# Side-chain replacements in a minibinder against a YgiT-type zinc finger protein

Target, from a bacterial YgiT-type zinc finger domain-containing protein: MKCDFCDNERVNIRKVSRTYGQGKDLLVIENIPVINCPECGEIYLTAETLHEIERIKSNRKTLAVTRFVEVANFGEENPPLAV

Starting minibinder, 66 residues: PSFEEAVNSRLFLAIIDKAERAQGPVSPEKREKVGRIWYEFVVRTPGDREPSAEDADDFYKDVVAN

In silico complex, binder last:
Amino acid sequence: MKCDFCDNERVNIRKVSRTYGQGKDLLVIENIPVINCPECGEIYLTAETLHEIERIKSNRKTLAVTRFVEVANFGEENPPLAV
Amino acid sequence: PSFEEAVNSRLFLAIIDKAERAQGPVSPEKREKVGRIWYEFVVRTPGDREPSAEDADDFYKDVVAN
């Protein structure tokens, strides 16, 4: 696989989790492949990866599973009780 | 859209402006390469949806701000 920035053919691939949207519309996508090029130092997602993210966002009702997640507000001392 | 249309679009110019405000001037070489990724994203996006401001913000985070 080639780096899009310097054409180095030996890049590292790292899997990360990213969030999209906010509040009640928050979507978490796990195992996103991130390119890390040791030659030029660029760290980025390829266009193919961006297309897959878009596909997941567009089909989230069928592709995403619901899981409980803890949400905290930065600096909150006394969060409200869950409704 | 053509490559030139994509990299001269308001959304792409906003992405570059945000990068330059955060990190200083973007070299012409980096601008072209970031523009190539943006172009490939835009022309190969499935369906008939046009890019949105949210897409541009996500692109900045995913491609530029790392």
């Amino acid at each position: 696989m080639k780096c899009d920035f310097c054409d180095n053919e030996r890049v590292n691939i790292r899997k990360v989790s990213r969030t999209y949207g906010q509040g009640k519309d928050l979507l978490v996508i796990e195992n996103i492949p991130v390119i890390n090029c040791p030659e030029c130092g660029e760290i980025y997602l390829t266009a193919e990866t961006l297309h897959e993210i878009e596909r997941i966002k567009s089909n989230r009702k069928t592709l995403a599973v619901t899981r409980f997640v803890e949400v905290a507000n930065f600096g909150e001392e006394n969060p409200p009780l869950a409704v | 859209p053509s490559f030139e249309e994509a990299v001269n679009s308001r959304l792409f110019l906003a992405i570059i402006d945000k990068a330059e405000r955060a990190q200083g001037p973007v070299s012409p070489e980096k601008r072209e390469k970031v523009g190539r990724i943006w172009y490939e994203f835009v022309v190969r996006t499935p369906g008939d949806r046009e890019p949105s401001a949210e897409d541009a913000d996500d692109f900045y985070k995913d491609v530029v701000a790392n």

The binder's helix 3 lies against target Phe5, Tyr44, Ala47, Leu50 and His51, with Glu42 at one end. Helix 4 meets target Arg18, Tyr20, Leu45, Leu50 and Lys57. All structures and effects on binding are a prediction model's presumably sensible estimates, not measurements.

Each round makes one replacement in the template, the best design so far, beginning with the starting minibinder.

## Round 1: K30E

Binder Lys30, in helix 3, rests on target Phe5 and forms a salt bridge with Glu42. Once K30E is introduced, the predicted interaction weakens, and the template stays. The variant cannot be placed reliably, but a carboxylate facing Glu42 would probably turn attraction into repulsion.

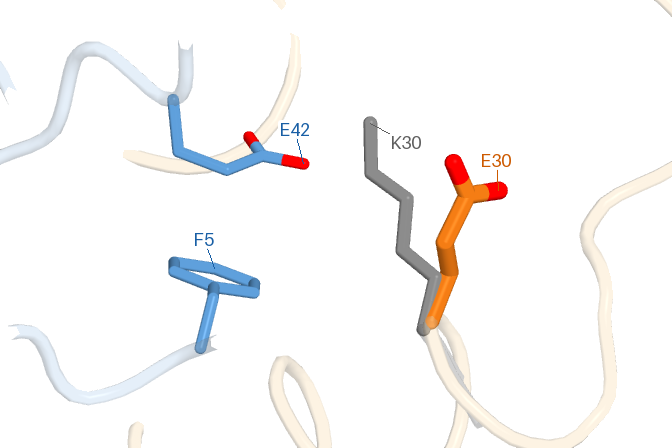
K30E laid onto the template's pose, with the old side chain gray, the new one orange, and target Phe5 and Glu42 blue. Throughout, dashed lines are the polar contacts of just the one model drawn; a bond that most other predictions lack is treated as absent in the text.

## Round 2: D58I

Binder Asp58, in helix 4, touches target Tyr20 and pairs with Lys57. After D58I, the computed affinity is lower, so Asp58 remains. The new geometry is uncertain, although isoleucine's inability to form a salt bridge is a likely cause.

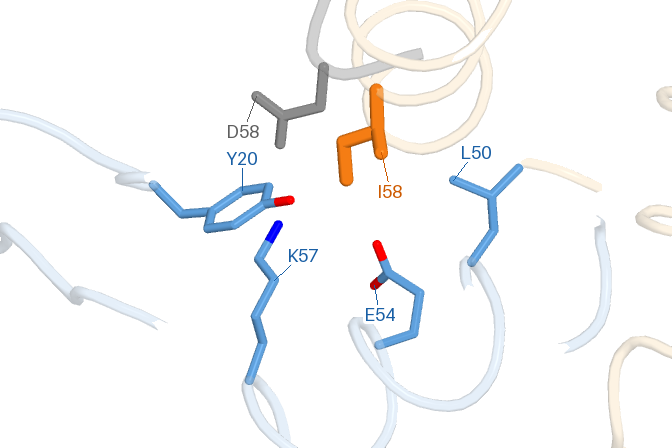
D58I with target Tyr20, Leu50, Glu54 and Lys57.

## Round 3: D62L

Binder Asp62, in helix 4, pairs with target Arg18, hydrogen-bonds to Tyr20 and touches Leu45 and Leu50; its backbone also hydrogen-bonds to that of Leu45. Binding-wise, the D62L variant is predicted to be impaired and is dropped. No dependable pose emerges. Leucine might suit the nonpolar neighbours, but it cannot supply either polar side-chain interaction.

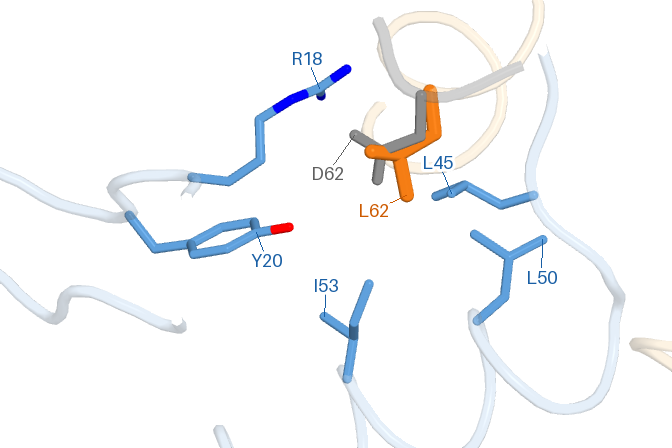
D62L with target Arg18, Tyr20, Leu45, Leu50 and Ile53.

## Round 4: K61R

Binder Lys61, in helix 4, only grazes target Arg18 and Thr19. With K61R, predicted binding improves, and the variant becomes the template. Arg61 hydrogen-bonds to the backbone of Thr19, in a target strand. Its longer reach and additional donors seem to outweigh the like charge of nearby Arg18.

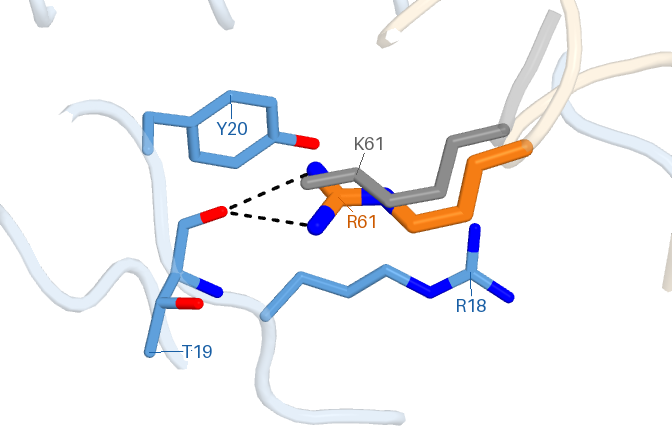
K61R with target Arg18, Thr19 and Tyr20.

## Round 5: R61E

Binder Arg61 bonds to the target's Thr19 backbone and sits near the positive Arg18. Once R61E is introduced, the modelled interaction weakens, so Arg61 stays. The pose is unresolved. Glutamate complements Arg18 in charge but cannot donate a hydrogen bond, which suggests that the backbone contact matters more.

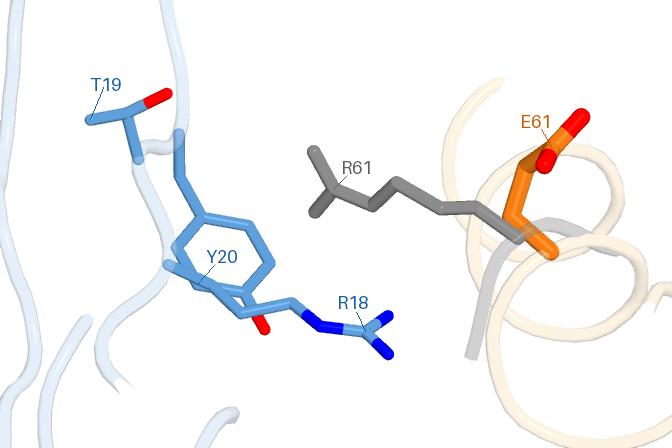
R61E with target Arg18, Thr19 and Tyr20.

## Round 6: F41L

Binder Phe41, in helix 3, lies against target Leu50 and Glu54, and its backbone hydrogen-bonds to His51. After F41L, the expected affinity is lower, and Phe41 is retained. Leu41 keeps only the Leu50 contact, although binder Lys33 gains a hydrogen bond to the target's Phe5 backbone. The smaller side chain probably covers the target helix less well.

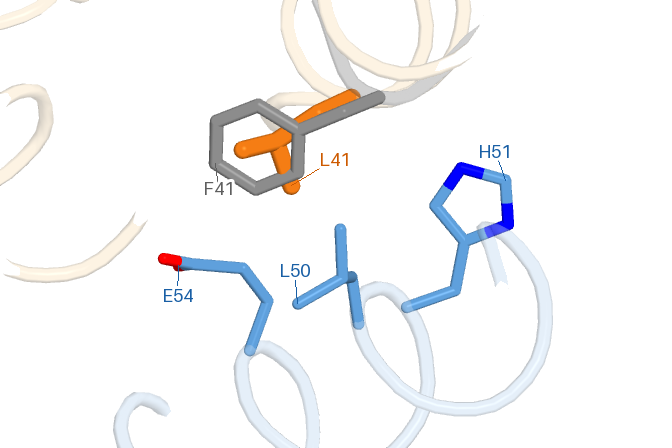
F41L with target Leu50, His51 and Glu54.

## Round 7: D58I

D58I returns on the template carrying Arg61, where binder Asp58 still meets target Tyr20 and Lys57. In predicted binding, the variant is severely impaired and is set aside. Its placement is again uncertain. Losing the salt bridge plausibly hurts, but the contacts do not explain the larger penalty this time.

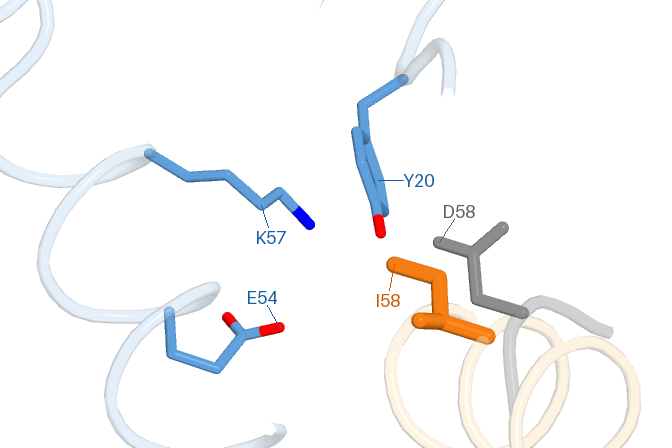
D58I with target Tyr20, Glu54 and Lys57.

## Round 8: R44S

Binder Arg44, in helix 3, leans on target His51. With R44S, computed binding holds about steady, and the template keeps Arg44. Ser44 still touches His51 and adds a hydrogen bond to it, which may compensate for the shorter side chain.

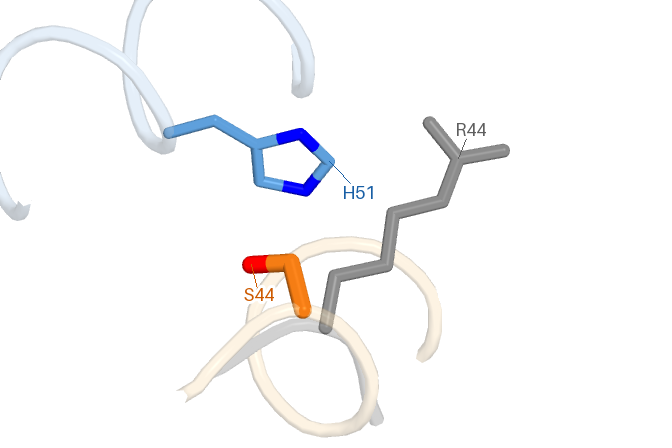
R44S with target His51.

## Round 9: I37H

Binder Ile37, in helix 3, nestles among target Phe5, Tyr44 and Ala47. Once I37H is introduced, the predicted interaction weakens sharply, so Ile37 stays. No trustworthy arrangement is found. A flat, polar imidazole presumably fits this largely hydrophobic patch poorly and is costly to remove from water.

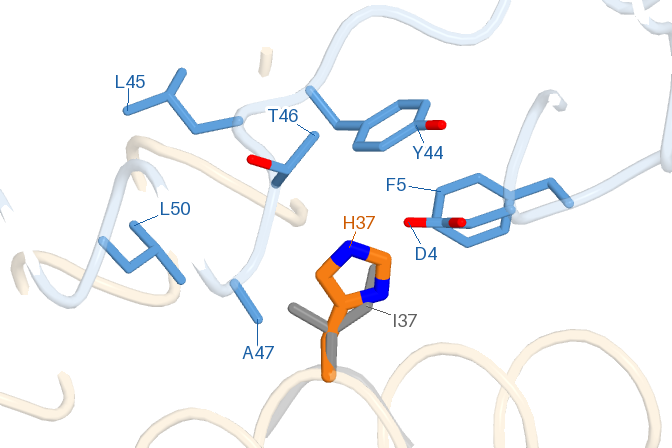
I37H with nearby target residues, including Phe5, Tyr44 and Ala47.

## Round 10: D58G

D58G removes the binder side chain that meets target Tyr20 and Lys57. After this replacement, the modelled affinity is much lower, and the template stands. The new contacts cannot be assigned. Like isoleucine, glycine lacks the charge that appears important here, and its flexibility may also destabilize helix 4.

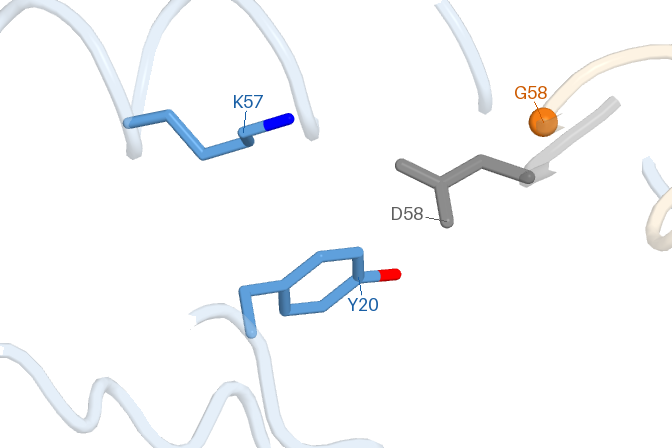
D58G with target Tyr20 and Lys57.

## Round 11: P46F

Binder Pro46, late in helix 3, has no consistent target contact. Binding-wise, the P46F variant is predicted to be greatly improved and becomes the template. Phe46 lies against target Glu54. Binder Thr45 now touches Glu54 and hydrogen-bonds to target His51, while binder Ile37 reaches target Asp4.

In exchange, the binder's Glu40 backbone loses its bond to His51, and binder Arg49 its salt bridge to Glu54. The gain may reflect both the ring's added surface and a backbone freed from proline's constraints.

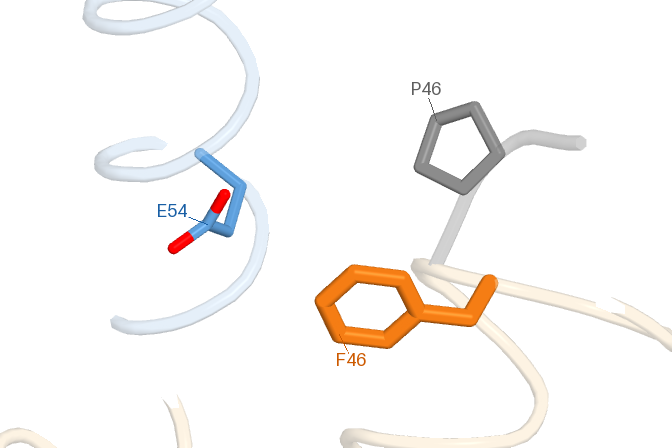
P46F with target Glu54.

## Round 12: V63L

Binder Val63, in helix 4, lightly brushes target Phe5, Ile43, Tyr44, Leu45 and Leu50. With V63L, predicted binding weakens greatly, and Val63 is kept. Leu63 skims only Ile43 and Tyr44. Binder Ile37 loses target Ala47, and binder Asp62 loses its backbone bond to Leu45, suggesting that the extra bulk disturbs the seating of both helices.

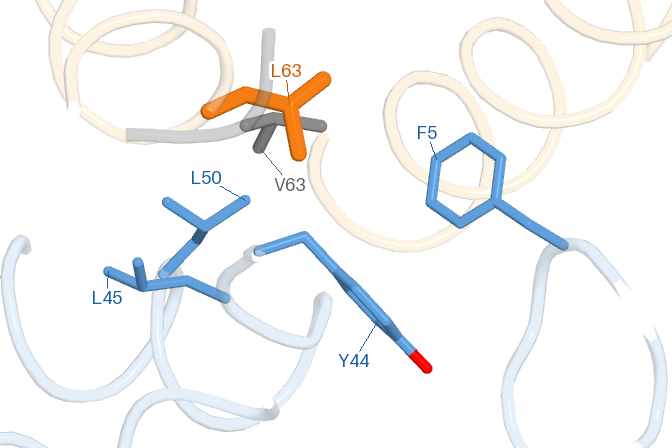
V63L with target Phe5, Tyr44, Leu45 and Leu50.

## Round 13: K30R

Binder Lys30 still contacts target Phe5 and pairs with Glu42. Once K30R is introduced, the computed interaction persists essentially unaltered, and Lys30 stays. Arg30 preserves both contacts, and binder Arg44 newly touches target Glu48. Taken with K30E, this suggests that positive charge matters more than which residue carries it.

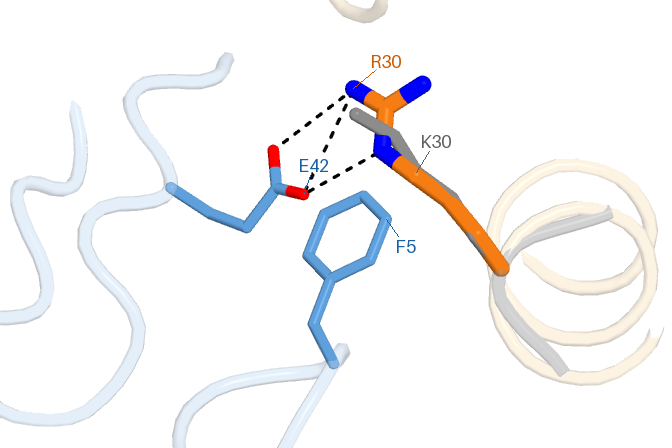
K30R with target Phe5 and Glu42.

## Round 14: D17E

Binder Asp17, in helix 2, makes no lasting contact with the target. After D17E, the predicted affinity is about the same, and the replacement is not carried forward. Glu17 also stays clear of the interface, which probably explains the result, although binder Val63 gains contact with target Leu50.

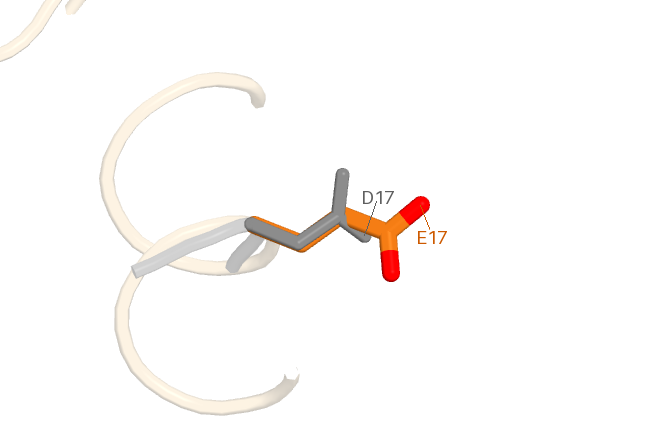
D17E, with no target residue near enough to draw.

## Round 15: D55V

Binder Asp55, in helix 4, sits close to the similarly negative target Glu54. In modelled binding, the D55V variant is improved and becomes the template. Val55 makes only glancing contact with Glu54, while binder Phe41 gains packing against target His51. Relief of charge repulsion is a likelier cause than valine's own contact.

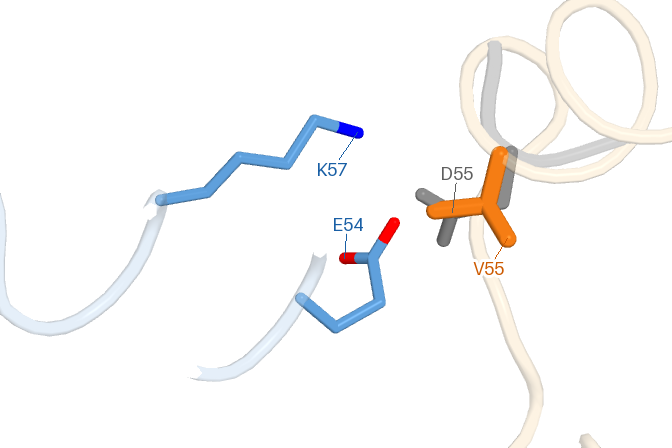
D55V with target Glu54 and Lys57.

## Round 16: K30R

K30R is repeated on the template carrying Val55, where binder Lys30 meets target Phe5 and Glu42. With this replacement, expected binding holds roughly steady, and Lys30 remains. Arg30 keeps the salt bridge but loses the Phe5 contact, again pointing to charge as the main contribution.

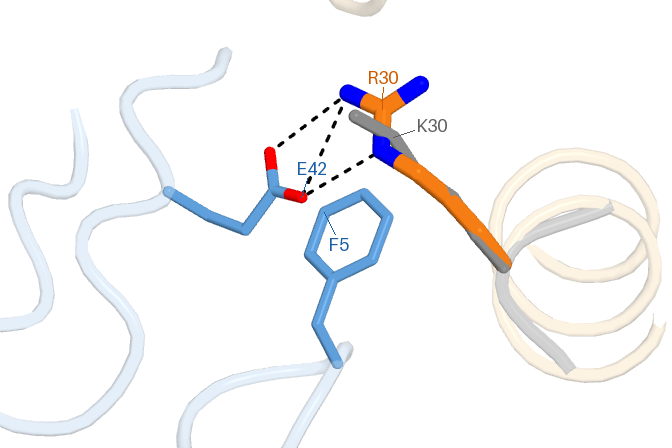
K30R with target Phe5 and Glu42.

## Round 17: K33V

Binder Lys33, in helix 3, rests against target Phe5. Once K33V is introduced, the predicted interaction is little changed, and the template is retained. Val33 touches both Phe5 and target Asp4, while binder Ile37 loses Asp4, so the changes may cancel.

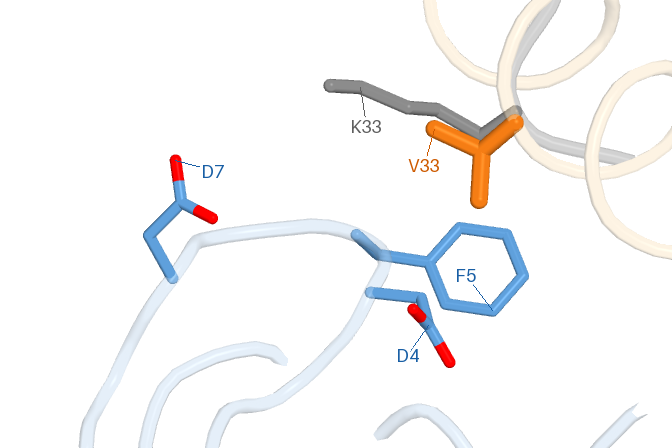
K33V with target Asp4, Phe5 and Asp7.

## Final design

The best design carries K61R+P46F+D55V. Its interface is modelled with confidence, and its predicted binding is far better than that of the starting minibinder.

Final sequence: PSFEEAVNSRLFLAIIDKAERAQGPVSPEKREKVGRIWYEFVVRTFGDREPSAEVADDFYRDVVAN

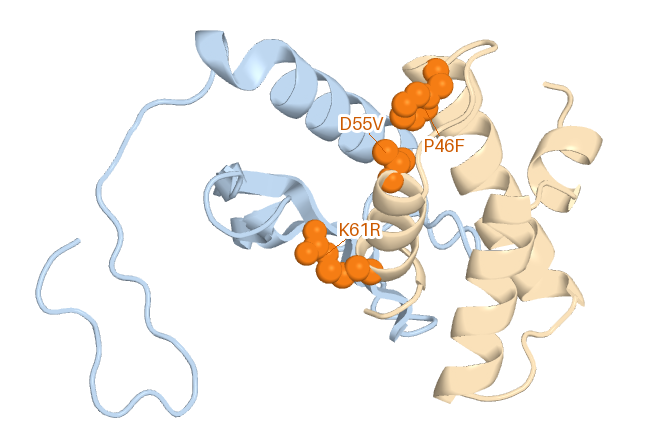
The final complex, with the target pale blue, the binder pale orange and the K61R+P46F+D55V side chains as orange spheres.

## What the target wants from a binder

The predictions favor a closely fitted hydrophobic centre: binder Ile37 against target Phe5, Tyr44 and Ala47, an aromatic ring at binder position 41 over target Leu50 and His51, and a compact valine at binder position 63.

Around that centre, they favor specific polar partners. Binder position 30 suits lysine or arginine opposite target Glu42. Aspartate suits binder position 58, facing target Lys57, and position 62, facing target Arg18 and Tyr20. Binder Arg61 supplies a donor for the target's Thr19 backbone. Near target Glu54, the preferred binder residues are the nonpolar Phe46 and Val55. Binder positions 17, 33 and 44 tolerate the replacements tried.

The predictions disfavor acidic residues at binder positions 30, 55 and 61, loss of the carboxylate at 58 or 62, a polar ring at 37, a smaller side chain at 41 and added bulk at 63.